# Mutating an antibody Fv against a CPCC domain protein

The target is a cysteine-rich CPCC domain-containing protein from Bacillota.

Target sequence: MGYRCLCCGYLTLPVPDREAIGYICPVCFWENDVFLKKYTHKSACNRSLTLQEGEKNFIKFGACQERLVQYVREPKEEEIPPYYS

Starting Fv, numbered sequentially along each chain: VH: EVQLVESGAEVKKPGASVKVSCKASGYTFTSYAIHWVRQAPGQRLEWMGWIGTDPDVNKYSQKFQDRVTITRDTSASTAYMELSSLRSEDTAIYYCARELRKSSSFSVAFPNPALAYWGQGTLVTVSS VL: QSALTQPASVSGSPGQSITISCTGTSSNVGYVRSASWFQQHPGKAPKLMLYDVSKRPSGVSSRFSGSKSGNTASLTISGLQAEDEADYYCSSFKYPFRLVFGGGTKLTVL

Co-folded model of the target and the binder:
Amino acid sequence: MGYRCLCCGYLTLPVPDREAIGYICPVCFWENDVFLKKYTHKSACNRSLTLQEGEKNFIKFGACQERLVQYVREPKEEEIPPYYS
Amino acid sequence: EVQLVESGAEVKKPGASVKVSCKASGYTFTSYAIHWVRQAPGQRLEWMGWIGTDPDVNKYSQKFQDRVTITRDTSASTAYMELSSLRSEDTAIYYCARELRKSSSFSVAFPNPALAYWGQGTLVTVSS
Amino acid sequence: QSALTQPASVSGSPGQSITISCTGTSSNVGYVRSASWFQQHPGKAPKLMLYDVSKRPSGVSSRFSGSKSGNTASLTISGLQAEDEADYYCSSFKYPFRLVFGGGTKLTVL
């Protein structure tokens, strides 16, 4: 069972996000940045995007950055979390 | 009690625009996405797009993306759908609908809307 | 953008069971928990009958059930009643973040 990517929410991380140093989510291509303290902080390894911006880009384009859409894949069935709020 | 109340019927000429409102009550407006769905007389349901409020983002059907704008006014608990460059084939009933489940930071990963609550529909007639 | 494929009409007698199919692709109906079903009586807004393939909202009769195999979702209505006569639409998530409806099925209760 994978762990949630902070950008797209699919269970693509092999370990919890705080431990997934530099891991690139295959579904949205966000590079996990363990130094981010807030959803609105800029991430240098993601071209200074915030998680908020990455999330919006993923909704719009299907990747955390428009330029990366050709590299992503759809989530696998096991990467889709139960939807509960 | 969740309610979605839409604005009244509209009659428009080709080339004009229409803006339909959807006033929500009985729940926390910013917690749920709103979708717009239309139905031409005797025709199937046709999805137009949705708007979320946390995050503040929207997505449109490919068919409508060049002509539709979906917006909201959080202080009025109201969603809007505007369709421009109207044609006679845009004559339809326009529905707003709310998802069953709350939007959250994880809702980006869960694109399975269950359109549980519907407005009464707004008839828009486009005639020359 | 193609509608999901539904039969144009189905019919059944009171007390019988009927099934309505909804066929799409792996990126919509074939996606997990993607399908919903709506009942629409003439002049009325659609009513959600099933979501996530087989889940019923509160207040929907257990006579309505859903299933999926591959890229085809199915709505089954058991113990058919006169008030079940309506149009039925499937919808599905379409990756990413879009929705698509089927063409609709007119159910006649004879």

All structures and effects described here are predictions from a structural model, plausible but not checked by experiment.

Round 1. The starting design is the current lead, and heavy R101N replaces a CDR-H3 arginine that rests against target Y83. The mutation is predicted to be strongly deleterious. The model can no longer place the antibody reliably, so new contacts cannot be read. Arginine can lay its long, flat-tipped side chain along an aromatic ring, which the short asparagine probably cannot reproduce.

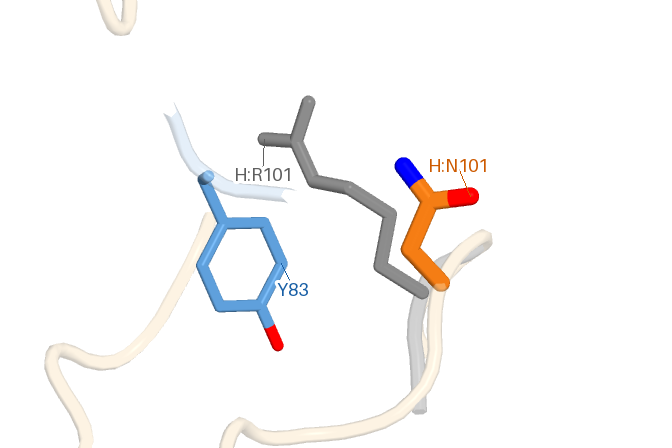
Heavy R101N near target Y83, overlaid on the earlier pose, with the old side chain gray, the new one orange and target residues blue. The close-ups each come from a single predicted structure, whose polar contacts are dashed; some don't hold up in repeat predictions, and the text doesn't count them.

Round 2. Heavy K102F changes a residue with no consistent target contact, while light F97L changes a CDR-L3 ring lying against target F58 and I59. Together they are predicted to be highly deleterious. The binding mode becomes uncertain. Leucine may cover this hydrophobic patch less fully than phenylalanine, though the heavy mutation could also be responsible.

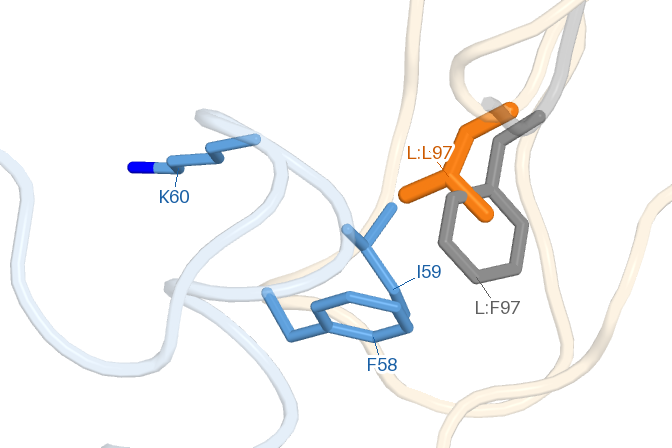
Light F97L, overlaid on the earlier pose, beside target F58, I59 and K60.

Round 3. Heavy R101N, at the contact with target Y83, is now paired with heavy S105K, where serine only grazes target E55. The prediction is again strongly deleterious, with no dependable pose. Lysine could in principle pair with the glutamate, but it does not rescue R101N, and its own effect remains hidden.

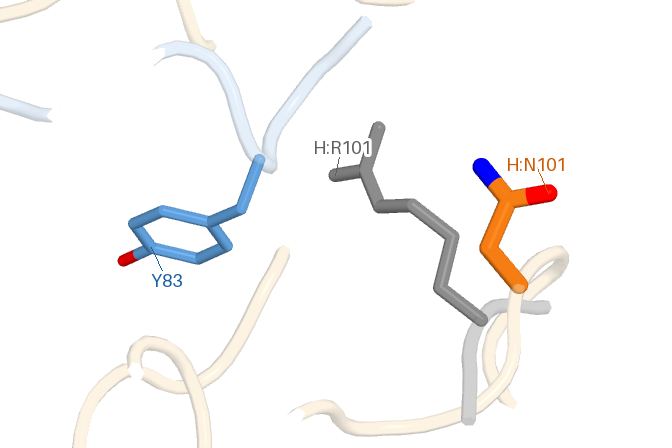
Heavy R101N beside target Y83.

Round 4. Heavy D56A removes an aspartate that brushes target K56. Heavy A109V enlarges an alanine that sits against target G9 and Y10 and hydrogen-bonds to Y10 through its backbone. This pair is predicted to be deleterious. Its placement is unresolved, but a branched valine might crowd the close approach to Y10, or losing the acid might weaken attraction to the lysine.

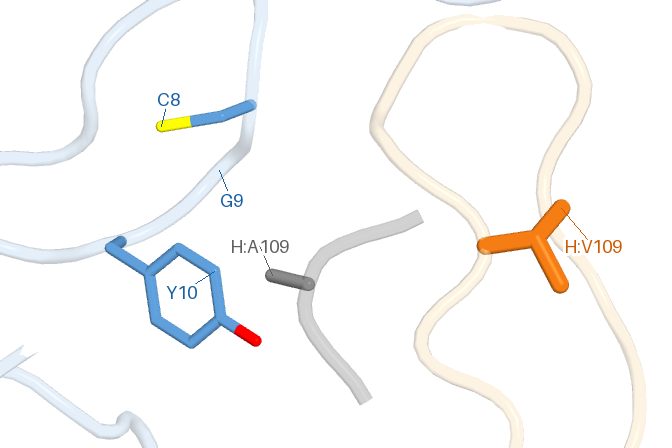
Heavy A109V, overlaid on the earlier pose, with target C8, G9 and Y10.

Round 5. Heavy V108F alters a valine nestled against target E55, F58 and I59, and light F93Y adds a hydroxyl to a ring with no regular target contact. A large deleterious effect is predicted. The model settles on no clear complex. Phenylalanine may be too big for the valine's space on the target helix, although F93Y cannot be excluded.

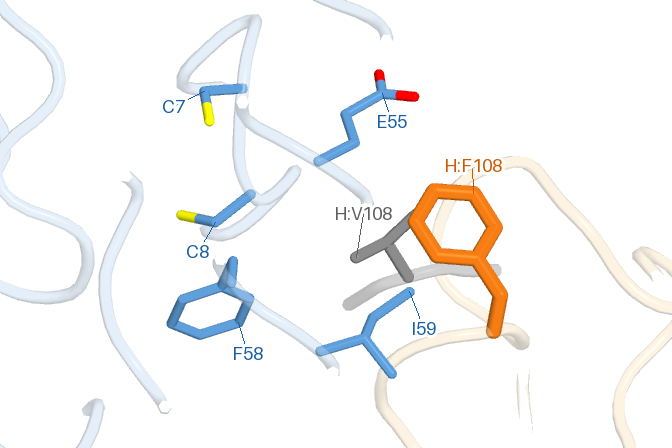
Heavy V108F among target C7, C8, E55, F58 and I59.

Round 6. Heavy R101M changes the arginine on target Y83, and heavy F110I changes a ring lying along target P81, P82 and Y83. The combination is predicted to be severely deleterious, leaving the pose in doubt. Both mutations replace flat groups with aliphatic ones, which may suit the target's tail poorly, but their effects cannot be separated.

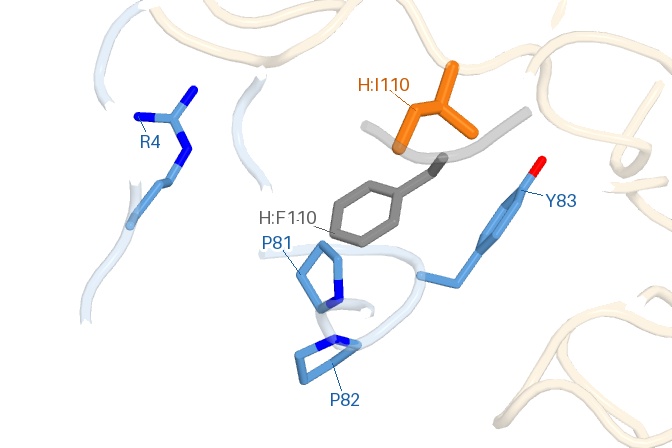
Heavy F110I with target R4, P81, P82 and Y83.

Round 7. Heavy V108F, at the contact with target E55, F58 and I59, comes with light V32G, which strips a CDR-L1 side chain from target E77 and I80. These mutations are predicted to be strongly deleterious. No trustworthy pose emerges. V108F has now fared badly with different partners, consistent with crowding, though glycine could do its own harm by removing hydrophobic surface and loosening the loop.

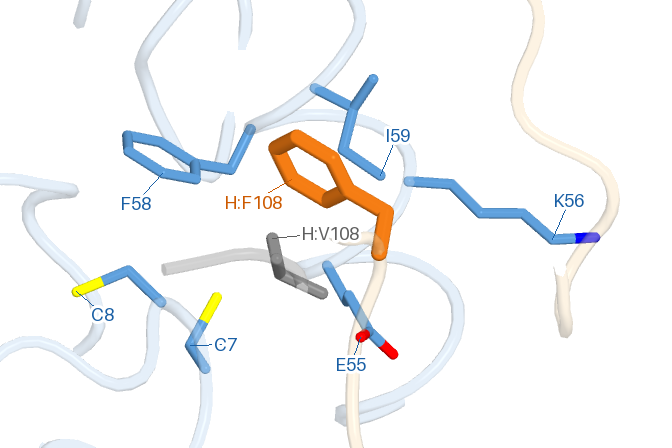
Heavy V108F, overlaid on the earlier pose, near target C8, E55, F58 and I59.

Round 8. Light Y95F removes the hydroxyl from a CDR-L3 tyrosine that leans on target E74 and P75. This is predicted to be highly deleterious, and the antibody's position becomes unclear. A purely nonpolar side chain may be unwelcome near the glutamate. However, the tyrosine shows no hydrogen bond to the target, so the contacts do not explain so large an effect.

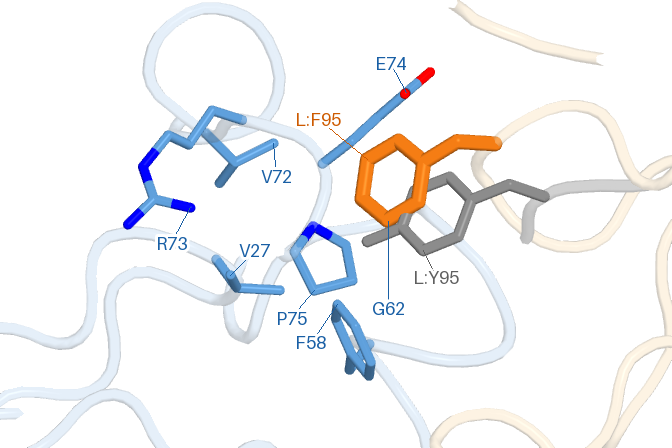
Light Y95F with nearby target residues including F58, E74 and P75.

Round 9. Heavy F106D puts an acid in place of a CDR-H3 ring that just reaches target R4. The mutation is predicted to be strongly deleterious. The model finds no convincing arrangement, despite the opportunity to pair with arginine. Aspartate is costly to take out of water, so this part of the target's cysteine-rich loop may prefer an uncharged neighbor.

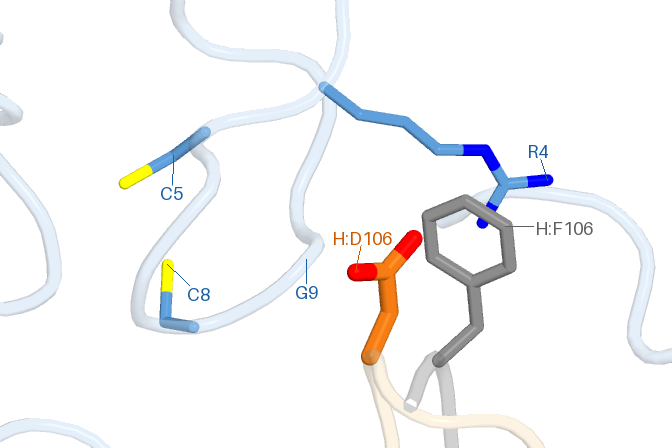
Heavy F106D, overlaid on the earlier pose, with target R4, C5, C8 and G9.

Round 10. Heavy S105R lengthens the residue grazing target E55, and heavy F110N replaces the ring along target P81, P82 and Y83. The pair is predicted to be beneficial and becomes the current lead. Heavy R105 forms a salt bridge with target E55, hydrogen-bonds to the backbone of target L6 and lies against target Y39. Heavy N110 hydrogen-bonds to the backbone of target P81, while heavy F106 settles onto target L6 and G9. Arginine's reach offers a plausible explanation, but neither mutation is tested alone.

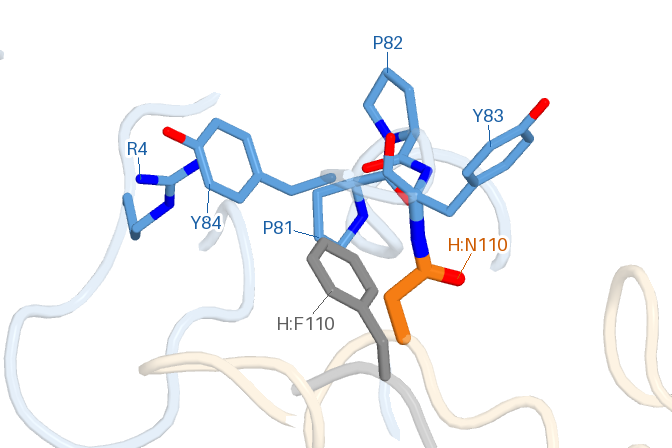
Heavy F110N with target R4, P81, P82, Y83 and Y84.

Round 11. Light Y95K replaces the tyrosine on target E74 and P75 with a flexible, positive side chain. It is predicted to be beneficial, and joins the current lead. The lysine makes no lasting target contact. Instead, light Y31 takes over E74 and P75, and heavy V108 meets target C8. The salt bridges from heavy D54 to target K56 and heavy R105 to target E55 disappear, as does the heavy N110 bond to target P81. Removing the ring, which Y95F did not do, may let CDR-L1 settle closer.

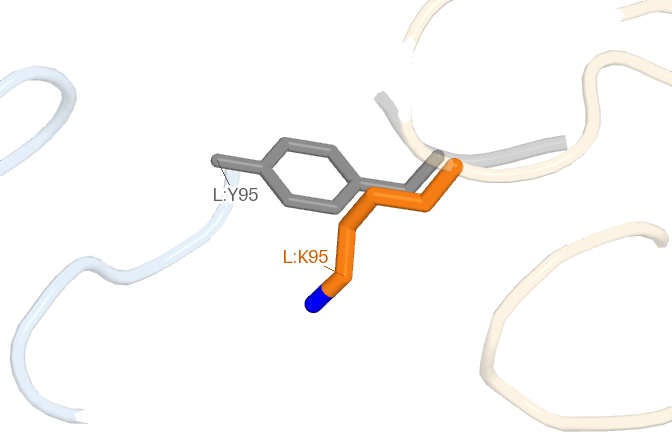
Light Y95K, with the old binder overlaid on the new pose and no target residue close enough to draw.

Round 12. Heavy D54T changes a residue now without a steady partner. Light R33F removes an arginine that contacts target I80 and forms a salt bridge with target E77. The predicted result is strongly deleterious. The threonine skims target E55, the phenylalanine finds no stable contact, and light V32 loses its backbone hydrogen bond to target E74 and its contact with P75. Heavy V108 also leaves target C8. Losing the charge pair probably unsettles CDR-L1, and the returning bridge between heavy R105 and target E55 does not compensate.

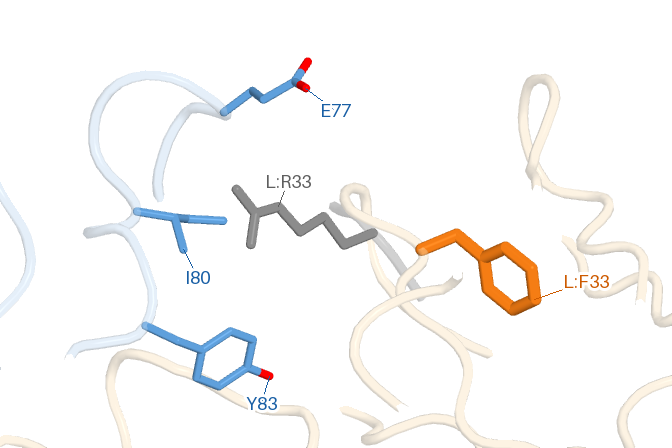
Light R33F with target E77, I80 and Y83.

Round 13. Heavy D54Y changes the same unengaged aspartate, and heavy R101V shortens the arginine on target Y83. This variant, too, is predicted to be highly deleterious. The tyrosine reaches target K56 and the valine still touches Y83, yet light V32 again releases target E74 and P75. Every variant lacking heavy R101 has fared badly, suggesting that merely touching Y83 is not enough, though D54Y may share the blame.

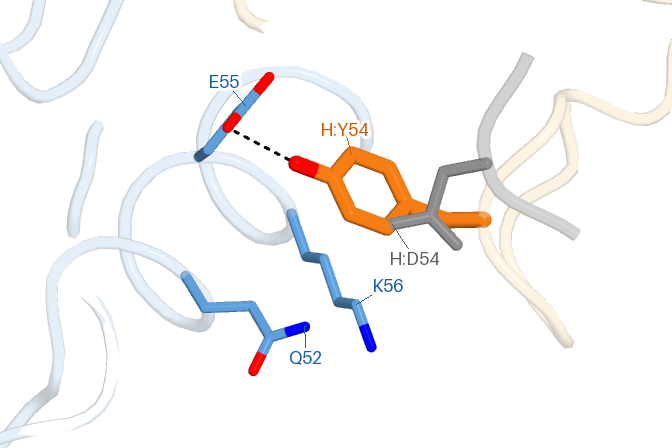
Heavy D54Y with target Q52, E55 and K56.

Round 14. Heavy R105K changes the arginine resting on target Y39, and light G30L adds bulk to a glycine at the edge of target E74. The model predicts a strongly deleterious effect and yields no reliable pose. Lysine keeps the charge but lacks arginine's flat tip, while leucine may crowd or restrict CDR-L1. Either could account for the result.

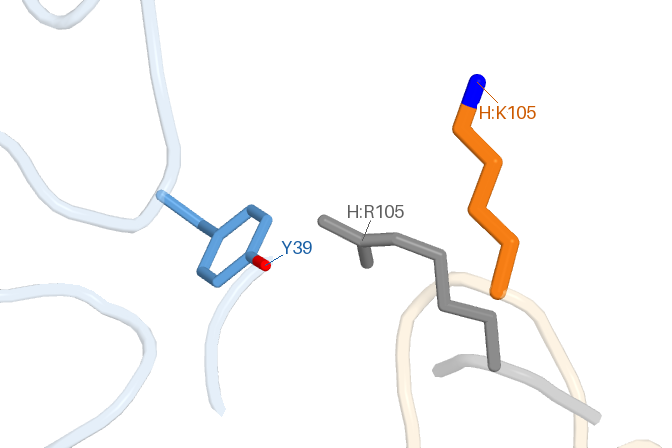
Heavy R105K beside target Y39.

Round 15. Heavy V57H alters a CDR-H2 contact with target K56 and I59, and heavy F106M replaces the ring against target R4 and L6. The pair is predicted to be roughly neutral, so the current lead stays. Histidine retains I59, while methionine has no persistent contact and heavy V108 leaves target C8. Heavy R105 regains its bridge to target E55, and heavy N110 hydrogen-bonds to target Y83. These gains may offset the losses, and the ring at heavy 106 appears dispensable here.

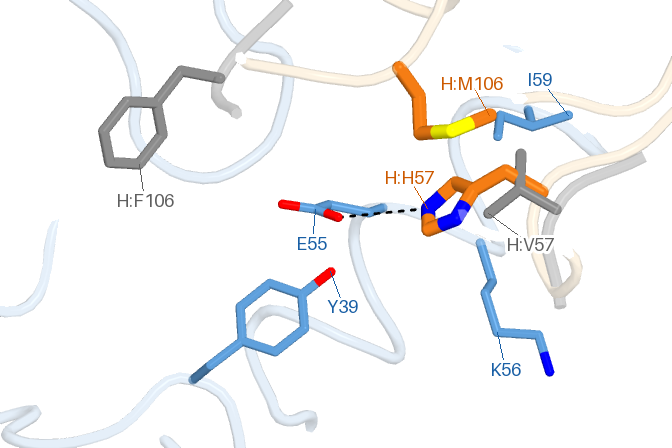
Heavy F106M and V57H with target Y39, E55, K56 and I59, the old binder overlaid on the new pose.

Round 16. Light Y31V removes the ring on target E74 and P75, and light R33Q neutralizes the arginine on target E77 and I80. These mutations are predicted to be severely deleterious. The valine makes no sustained contact, the glutamine's backbone hydrogen-bonds to target Y83, and light V32 loses target E74, P75 and E77. CDR-L1 seems to lose its hold on this stretch, which a new contact between heavy N112 and target Y83 cannot replace.

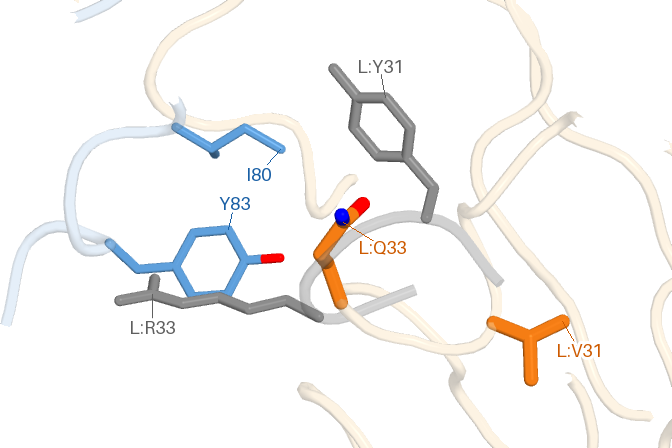
Light R33Q and Y31V with target I80 and Y83, the old binder overlaid on the new pose.

Round 17. Heavy Y32R changes a CDR-H1 residue with no consistent target contact, while light P96S replaces a proline against target F61. The outcome is predicted to be strongly deleterious. Neither new residue engages the target steadily. Light Y51 reaches target Y83 and light K95 reaches target E74, but light V32 loses target E74, P75 and E77. Proline may both cover F61 and brace CDR-L3, although the heavy mutation could matter indirectly.

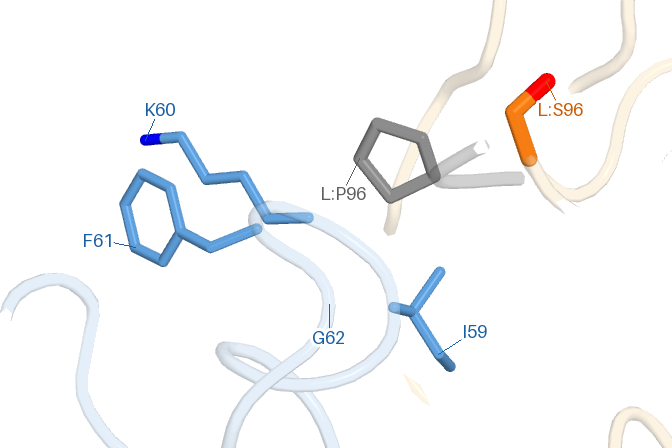
Light P96S with target I59, K60, F61 and G62.

Round 18. Heavy N110F restores the original ring where asparagine now touches target Y83, and heavy P111I replaces a proline that barely reaches target Y10. The pair is predicted to be beneficial and becomes the current lead. Phenylalanine keeps the Y83 contact, while isoleucine fits against target Y10, P75 and I80. Filling this hydrophobic patch is the likeliest source of the gain, though the restored ring may contribute.

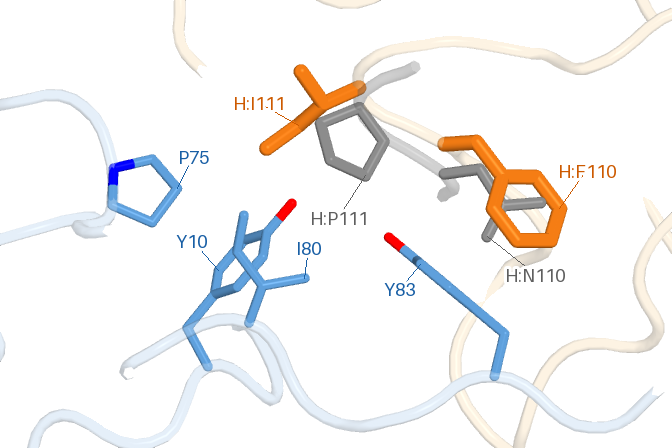
Heavy P111I and N110F with target Y10, P75, I80 and Y83.

The round 18 design is the best overall and is predicted to be far better than the start, with a confidently modelled interface. It carries heavy S105R, heavy P111I and light Y95K.

Final Fv: VH: EVQLVESGAEVKKPGASVKVSCKASGYTFTSYAIHWVRQAPGQRLEWMGWIGTDPDVNKYSQKFQDRVTITRDTSASTAYMELSSLRSEDTAIYYCARELRKSSRFSVAFINPALAYWGQGTLVTVSS VL: QSALTQPASVSGSPGQSITISCTGTSSNVGYVRSASWFQQHPGKAPKLMLYDVSKRPSGVSSRFSGSKSGNTASLTISGLQAEDEADYYCSSFKKPFRLVFGGGTKLTVL

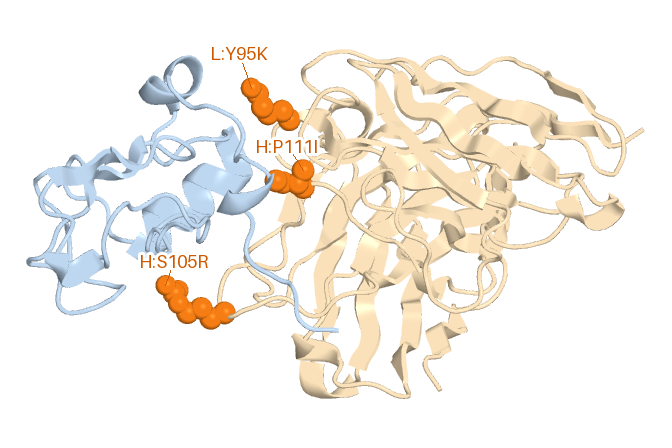
The final complex, with the target pale blue, the binder pale orange and side chains that differ from the start as orange spheres.

The predictions favor a binder that covers the target's helix at F58, I59 and F61 with nonpolar side chains, here heavy W50, V57 and A109 and light P96 and F97, while heavy K59 hydrogen-bonds to the target backbone. They also favor a branched hydrophobic residue, heavy I111, against target Y10, P75 and I80, and an uncharged one at heavy 106 beside target R4, L6, C8 and G9.

Along target E74 to I80, the preferred arrangement is a ring at light 31, a small hydrophobic side chain at light 32 and a positive charge at light 33 to pair with E77. Lysine is favored at light 95, apparently indirectly. Target Y83 is best met by heavy R101, with phenylalanine or asparagine accepted at heavy 110, while heavy K102 holds target Y84. Heavy R105 arrives in a beneficial pair but is not among the final interface contacts, so its role is uncertain.

The predictions argue against asparagine at heavy 101, aspartate at heavy 106 and phenylalanine at light 95. With less certainty, because the mutations come in pairs, they also disfavor bulk at heavy 108 or 109 and the loss of light R33, P96 or F97. Above all, a new contact elsewhere is not expected to make up for loosening CDR-L1 from target E74 and P75.